Substitutions in a minibinder for a phage gp6-like head-tail connector protein

The target, a phage gp6-like head-tail connector protein from a Candidatus Falkowbacteria bacterium: MGTYISQSDVENVFGEDNVLVWSDLDASDSVDATRIATGIATAEEDVENRFRDGDYAIPFSSALSTIKDWCAKLAGLWLYECRPKRDSDTDDEYYAKMREQVDVDIDAYTSGQRRLNLTRADSGSPRAPVVV

The starting binder, 69 residues long: SSAIEFVEELLEGLRKLEKETQKIFHEEFKELKKEGDPAADIVFEANMSFVQRINQIRNFLKELLKALQ

Computed backbone of the complex, before any changes:
Amino acid sequence: MGTYISQSDVENVFGEDNVLVWSDLDASDSVDATRIATGIATAEEDVENRFRDGDYAIPFSSALSTIKDWCAKLAGLWLYECRPKRDSDTDDEYYAKMREQVDVDIDAYTSGQRRLNLTRADSGSPRAPVVV
Amino acid sequence: SSAIEFVEELLEGLRKLEKETQKIFHEEFKELKKEGDPAADIVFEANMSFVQRINQIRNFLKELLKALQ
């Protein structure tokens, strides 16, 4: 189990068969739950790191659907990229497009163009506005 | 019970439909992208929308199955 998402959240984005196949480094024809958990943890850490030292408390105060969507996509993309390589006929361009869209979406929030409904970080800097 | 078995069969059918339909969209995306056809973006969004719709149905069936316990 991850902090924000589960294996089911990843499967709901990519399909159950893709998650099985990409996680199965040993060709056992079964899901590797440990591999999936690693991908989830990696993705959640990635998202948190993008927001670290910014406007929002880390860990995030709530598993908003937006946060979960980012984590699920990045976790599945990690599984895809780390999958057992087979033939040159791959879905690389499709998943590259997905990664670009996720990165652009996250950047809109880290840049302050869009806001999340989450607990703000204590910046430790002078509070604004200060009335003197 | 036969209701539980029926919902489980629907979930399995949904899984197969998702797999087969995604395969079709991925193949079409590759062909359009190879040709430089901007319709590739439409197919990308169509697959994204399809998977989202399947997810909604899957979640409903899983909740129904849970309630039938």

Two binder helices lie across a mostly helical site. One target patch, around Asn12 to Asp17, includes the loop residue Gly15; another, around Asp91 to Gln101, includes Tyr94, Lys97 and Met98. None of these binders has been made or assayed, so all structures and binding effects are predictions. Each design is built from, and compared with, the best so far, called the baseline. All substitutions are in the binder.

What happens with p.Phe44Leu and p.Arg58Ser, both in helix 2? Phe44 rests against target Tyr94, Lys97, Met98 and Gln101, while Arg58 forms a salt bridge with target Glu16. Predicted binding is greatly reduced, and no reliable pose emerges. Losing either the broad ring or the charge pair could be responsible.

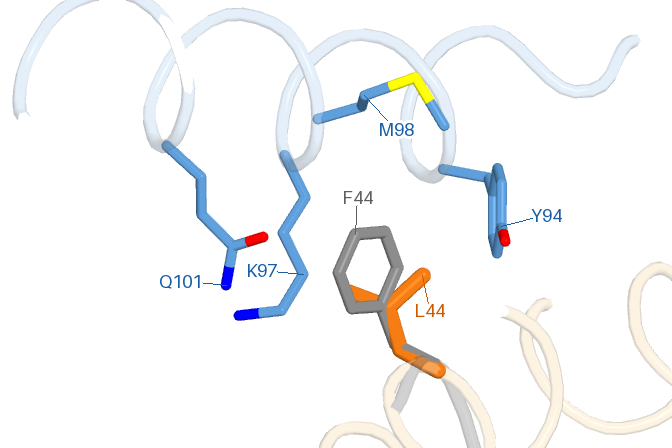
The p.Phe44Leu substitution, overlaid on the earlier pose, with the old side chain gray, the new one orange and target Tyr94, Lys97, Met98 and Gln101 blue. The close-ups each come from a single predicted structure, whose polar contacts are dashed; the text goes by what most predictions agree on, which may be fewer bonds.

How does p.Phe44Met fare at that same spot beside target Tyr94? It is expected to enhance affinity and becomes the baseline. Met44 keeps target Tyr94, Lys97 and Met98 but leaves Gln101, and binder Asn47 stops packing against Tyr94. A flexible nonpolar chain may fit well here, though the contacts do not explain the gain.

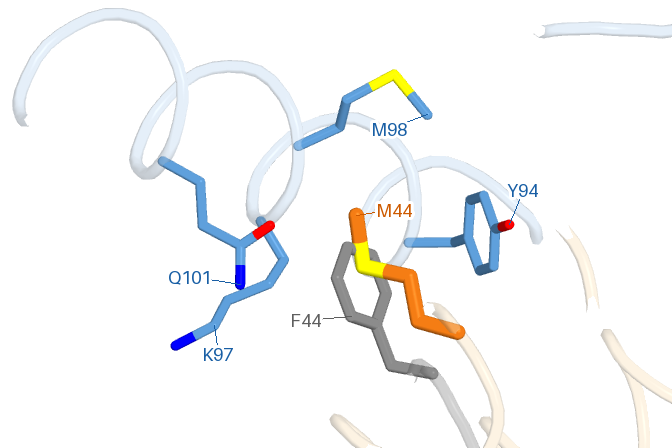
The p.Phe44Met substitution beside target Tyr94, Lys97, Met98 and Gln101.

What follows from p.Asp41Thr, p.Met48Ser and p.Asn59Arg in helix 2? Asp41 pairs with target Lys97, Met48 lies against target Met98, and Asn59 grazes target Ser8. This design is expected to be a weaker binder. Arg59 hydrogen-bonds to target Asn12, but Thr41 loses the salt bridge and Ser48 has no lasting contact. Those losses probably outweigh the new bond.

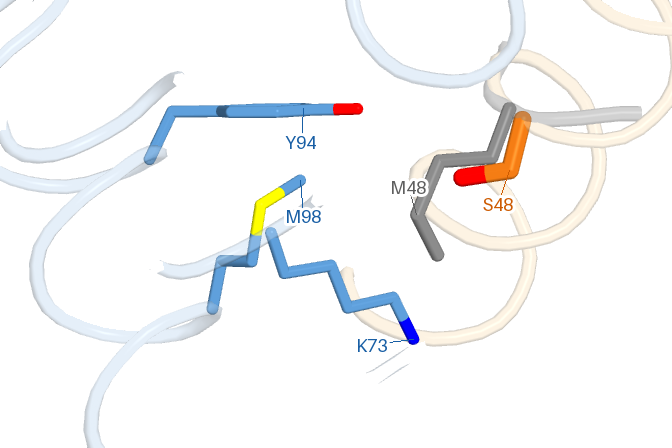
The p.Met48Ser substitution near target Lys73, Tyr94 and Met98.

What about p.Met44Phe, p.Asn55Glu and p.Arg58Lys? Met44 sits on the target's Tyr94 patch, Asn55 hydrogen-bonds to target Asn12, and Arg58 pairs with target Glu16. Predicted binding is improved, and all three enter the baseline. Phe44 regains target Gln101 and hydrogen-bonds through its backbone to Tyr94. Lys58 keeps the salt bridge. Glu55 spreads over target Glu11, Asn12 and Gly15 and bonds to the Glu16 backbone, perhaps offsetting the nearby like charge. This design cannot separate their contributions.

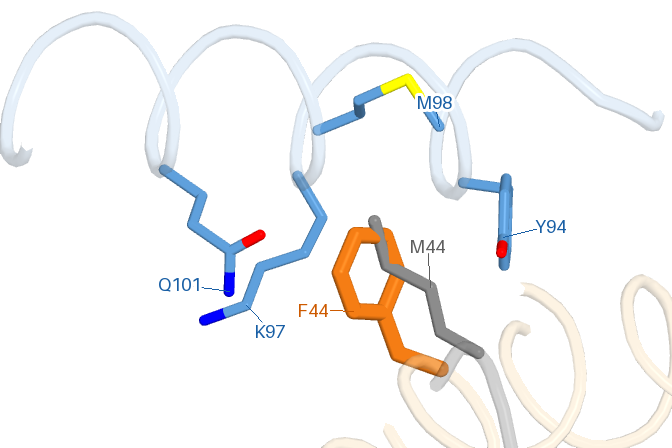
The p.Met44Phe substitution beside target Tyr94, Lys97, Met98 and Gln101.

What comes of p.Phe29Tyr, p.Asp41Gly and p.Phe44Asp? Phe29, in helix 1, touches target Glu93, Tyr94 and Lys97; Asp41 pairs with Lys97, and Phe44 covers the adjoining surface. The combination is expected to reduce affinity sharply, and the model finds no dependable pose. Plausible causes include a charge on a largely nonpolar patch, a lost salt bridge and a helix-loosening glycine.

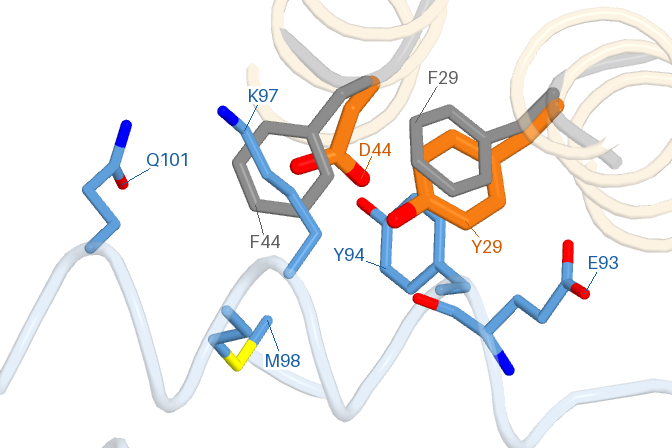
The p.Phe44Asp and p.Phe29Tyr substitutions, overlaid on the earlier pose, near target Glu93, Tyr94, Lys97, Met98 and Gln101.

Does p.Lys58Arg matter, given that Lys58 packs against and pairs with target Glu16? Predicted binding is reduced. Arg58 makes the same contacts, so they do not explain the difference. Lysine's slimmer tip may simply fit these surroundings better.

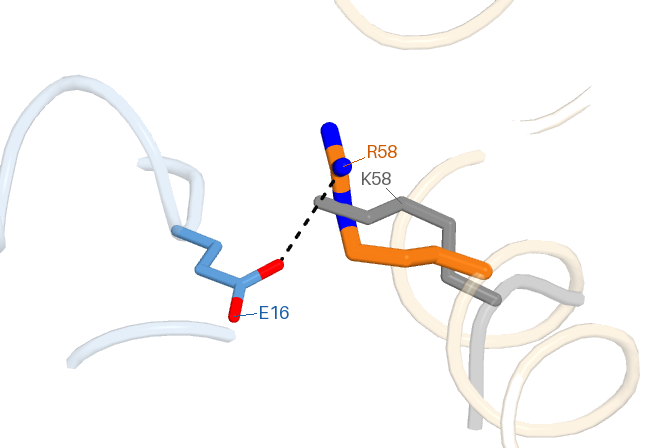
The p.Lys58Arg substitution beside target Glu16.

How do p.Phe29Met, p.Asp41Glu and p.Glu55Leu affect the complex? Phe29 and Asp41 both meet target Lys97, while Glu55 lies along target Glu11, Asn12 and Gly15 and bonds to the Glu16 backbone. The result is expected to be a much weaker binder, with no trustworthy pose. Leucine cannot make that side-chain hydrogen bond and methionine lacks a ring; either might contribute.

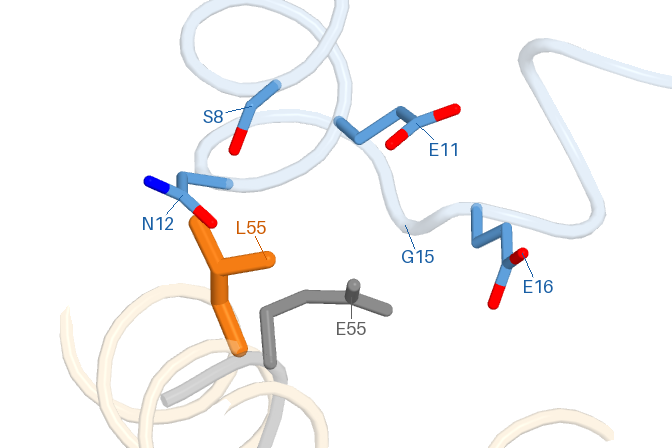
The p.Glu55Leu substitution, overlaid on the earlier pose, near target Ser8, Glu11, Asn12, Gly15 and Glu16.

What is the effect of p.Glu18Thr, p.Lys30Asn and p.Val51Ser? In helix 1, Glu18 skims the target around Gly15, and Lys30 around Thr90; in helix 2, Val51 rests on target Phe14. Predicted binding is greatly reduced. Thr18 and Ser51 hold no lasting contact, Asn30 remains peripheral, and binder Gln22 loses its bond to the Phe14 backbone. Uncovering the nonpolar Phe14 is a plausible cause, though not an isolated one.

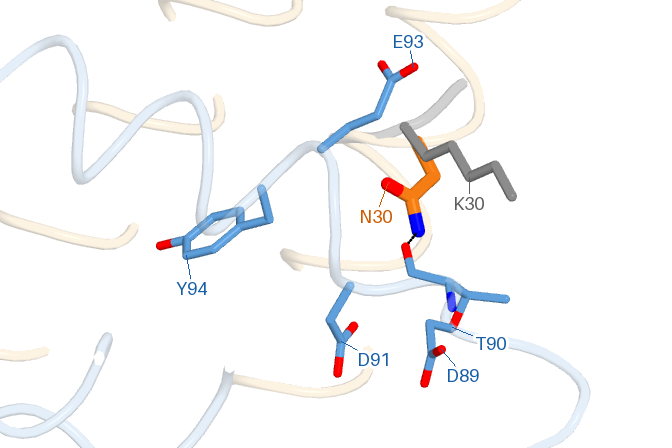
The p.Lys30Asn substitution near target Asp89, Thr90, Asp91, Glu93 and Tyr94.

What does p.Arg15Ile do in helix 1, where Arg15 forms a salt bridge with target Asp17? It is expected to reduce affinity substantially, and no credible pose is found. Isoleucine is short and uncharged, so the result suggests that this charge pair helps anchor the binder.

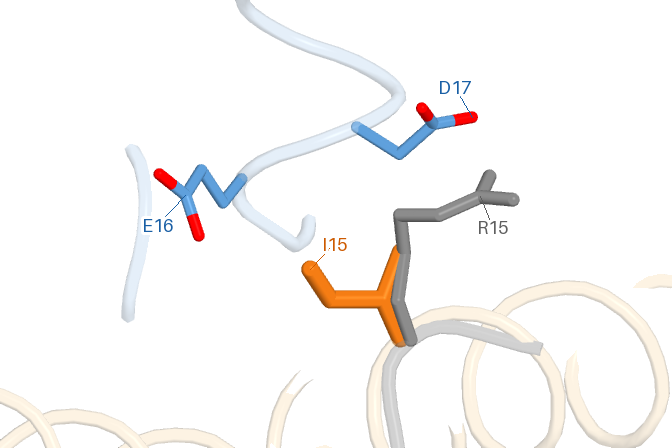
The p.Arg15Ile substitution, overlaid on the earlier pose, near target Glu16 and Asp17.

How does p.Glu55His compare, when Glu55 bonds to the target's Glu16 backbone while sitting near its negative side chain? The design is expected to be a weaker binder. His55 hydrogen-bonds to target Ser8 and still touches Glu11 and Asn12, but leaves Gly15 and Glu16. Holding the backbone there may be worth more than relieving the repulsion.

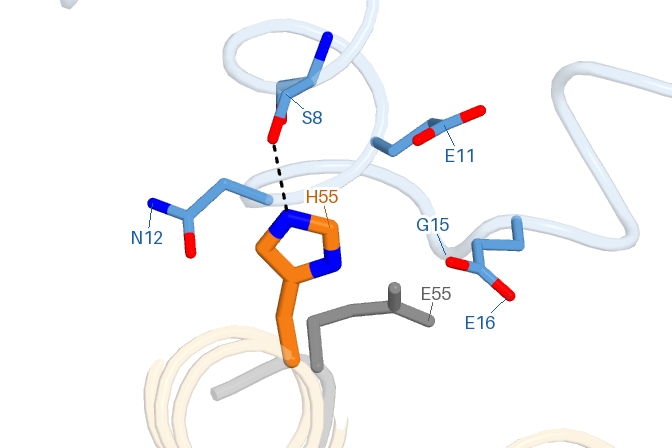
The p.Glu55His substitution among target Ser8, Glu11, Asn12, Gly15 and Glu16.

What results from p.His26Ile in helix 1? His26 hydrogen-bonds to target Asp91 and packs against it, Tyr94 and Tyr95. Predicted binding is essentially unchanged, and the baseline keeps histidine. Ile26 still touches Asp91 and Tyr94, without the hydrogen bond or Tyr95. New bonds from binder Gln22 to target Asn18 and binder Lys30 to the target's Thr90 backbone may compensate.

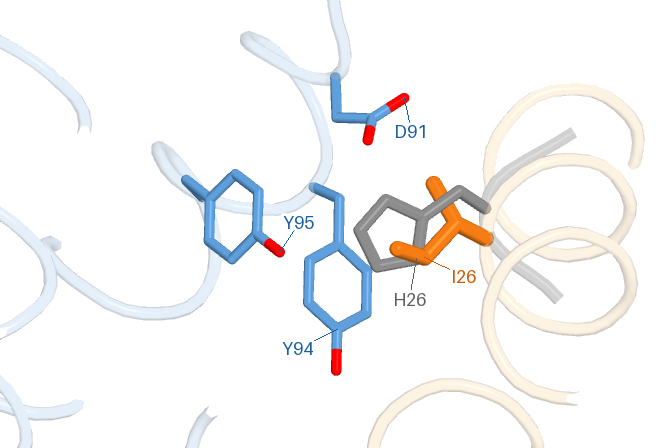
The p.His26Ile substitution beside target Asp91, Tyr94 and Tyr95.

And p.Phe44Gln, replacing the ring that spans target Tyr94, Lys97, Met98 and Gln101? Predicted binding is greatly reduced. Gln44 bonds to the Tyr94 backbone but packs against that residue alone, and binder Glu45 loses its bond to target Gln101. A polar amide seems a poor cover for a surface that accepts phenylalanine or methionine.

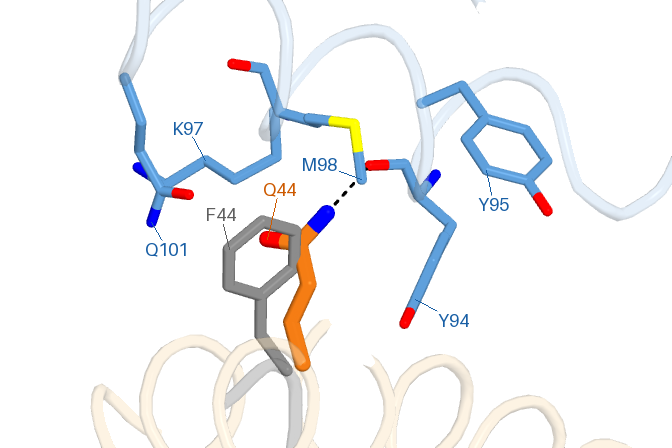
The p.Phe44Gln substitution near target Tyr94, Tyr95, Lys97, Met98 and Gln101.

Where do p.Arg15Val, p.Phe44Val and p.Glu45Met lead? Arg15 pairs with target Asp17, Phe44 covers the target's Tyr94 patch, and Glu45 hydrogen-bonds to target Gln101. A much weaker binder is expected. Val44 keeps the same packing partners, but Val15 disengages and Met45 only brushes Gln101. Binder Lys19 now pairs with Asp17, apparently without making up for the combined losses.

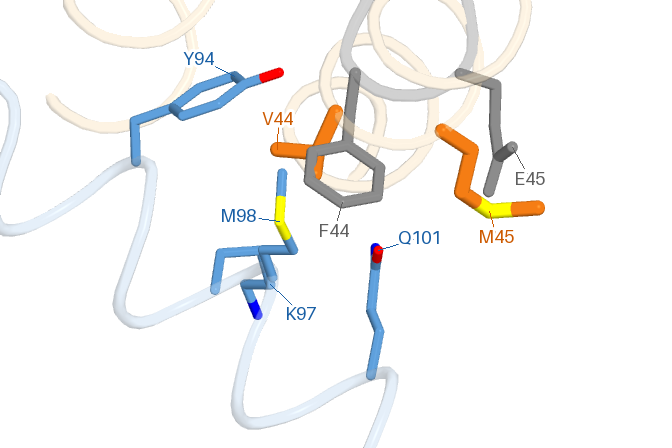
The p.Phe44Val and p.Glu45Met substitutions beside target Tyr94, Lys97, Met98 and Gln101.

What does p.Asp41Glu do alone, at the salt bridge with target Lys97? Predicted binding is about the same, and aspartate stays in the baseline. Glu41 keeps the bridge, probably because the flexible lysine accommodates either length. This points toward positions 29 and 55 in the earlier design containing Glu41.

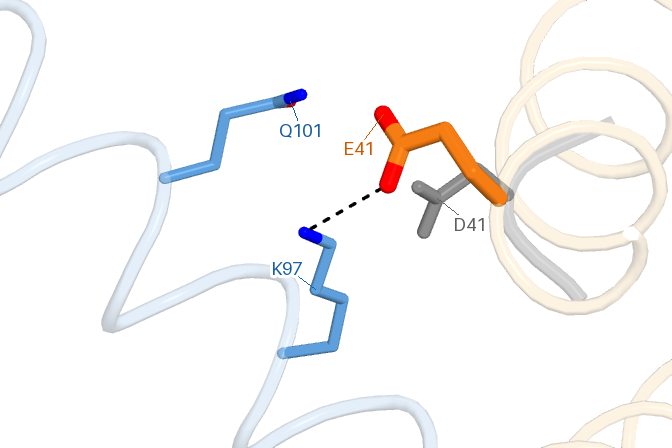
The p.Asp41Glu substitution near target Lys97 and Gln101.

How do p.Arg15Ala, p.Phe44Tyr and p.Glu55Thr fare together? The old residues engage the target's Asp17, Tyr94 patch and Glu11-to-Glu16 stretch, respectively. The set is expected to reduce affinity markedly. Tyr44 keeps the packing and hydrogen-bonds to target Gln101, but Ala15 loses contact and Thr55 touches only target Asn12. Those two losses could account for the drop, leaving tyrosine's own effect unknown.

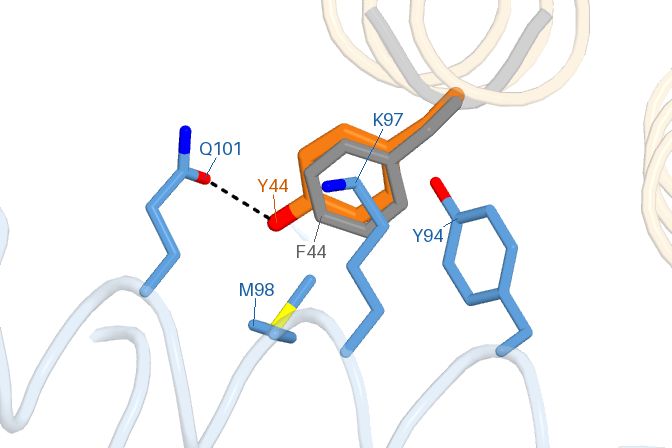
The p.Phe44Tyr substitution beside target Tyr94, Lys97, Met98 and Gln101.

What happens with p.His26Asn and p.Met48Lys? His26 meets target Asp91, Tyr94 and Tyr95, and Met48 rests on target Met98. Predicted binding is reduced. Asn26 keeps the hydrogen bond to Asp91 but loses Tyr95. Lys48 retains Met98 and bonds to target Gln101, yet brings its positive charge near target Lys73. That repulsion may contribute, as may binder Asn47's lost bond to Tyr94.

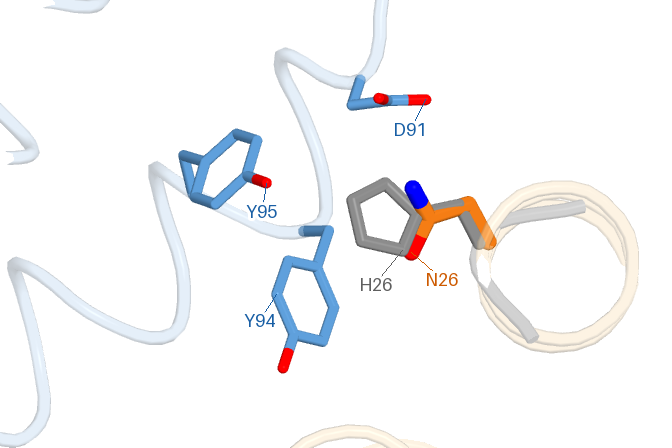
The p.His26Asn substitution beside target Asp91, Tyr94 and Tyr95.

What follows from p.Arg15Asn, p.Val51Ile and p.Lys62Asn? Arg15 and, in helix 2, Lys62 pair with target Asp17 and Glu16, respectively, while Val51 lies on target Phe14. This is expected to be a far weaker binder. The pose shifts: Asn15 meets target Asn12, Ile51 meets target Lys73, and Asn62 has no stable partner. Removing positive charges opposite the acidic pair probably loosens the original arrangement.

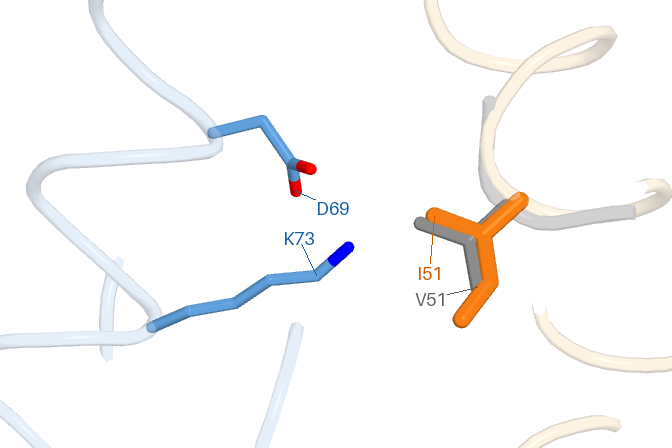
The p.Val51Ile substitution near target Asp69 and Lys73, with the old binder overlaid on the new pose.

What about p.Lys30Val and p.Asn59Arg? Lys30 only grazes target Asp89, Thr90 and Glu93, and Asn59 likewise skims target Ser8 and Asn12. The pair is expected to enhance affinity and joins the baseline. Val30 packs against Thr90 and Glu93, Arg59 hydrogen-bonds to Asn12, and binder Gln52 gains a backbone-to-backbone bond with Asn12. Firmer contact at both edges may explain the gain. Arg59 also appeared in a weaker design, with different companions, so neither substitution can take sole credit.

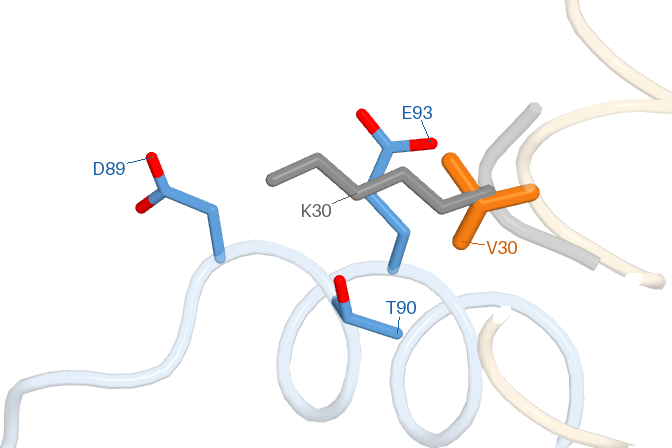
The p.Lys30Val substitution near target Asp89, Thr90 and Glu93.

That design is the best overall. It carries p.Lys30Val, p.Asn55Glu, p.Arg58Lys and p.Asn59Arg, has a confidently modelled interface, and is expected to be a much stronger binder than the start.

Its sequence: SSAIEFVEELLEGLRKLEKETQKIFHEEFVELKKEGDPAADIVFEANMSFVQRIEQIKRFLKELLKALQ

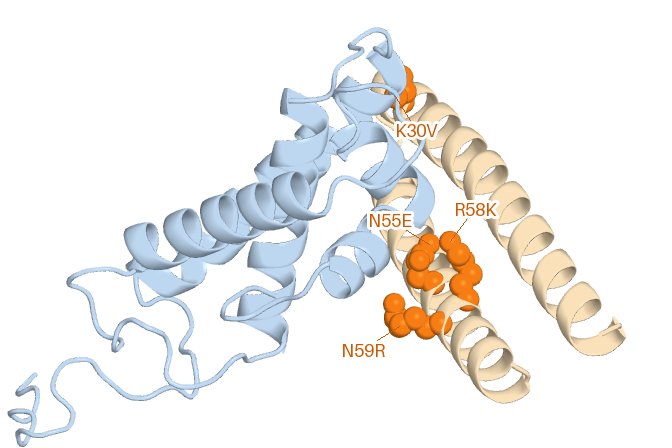
The final complex, with the target pale blue, the binder pale orange and side chains that differ from the start as orange spheres.

At the target's Tyr94, Lys97 and Met98 surface, the predictions favor a sizable nonpolar side chain at binder position 44, phenylalanine or, in the starting background, methionine. Phe29 and Met48 flank it in the best design, and Val51 covers target Phe14, though these were changed only in combinations. Either acid serves at position 41 opposite target Lys97, and position 26 accepts histidine or isoleucine.

At the target's acidic Glu16 and Asp17, the predictions favor positive partners: Arg15, lysine over arginine at 58 and, less certainly, Lys62. Glu55 is preferred to histidine despite its charge, probably for its reach to the Glu16 backbone. Val30 and Arg59 are favored together at the edges. The changes to avoid are removing Arg15, putting glutamine or probably an acid at 44 and, more tentatively, placing serine at 48 or 51 or a positive charge near target Lys73.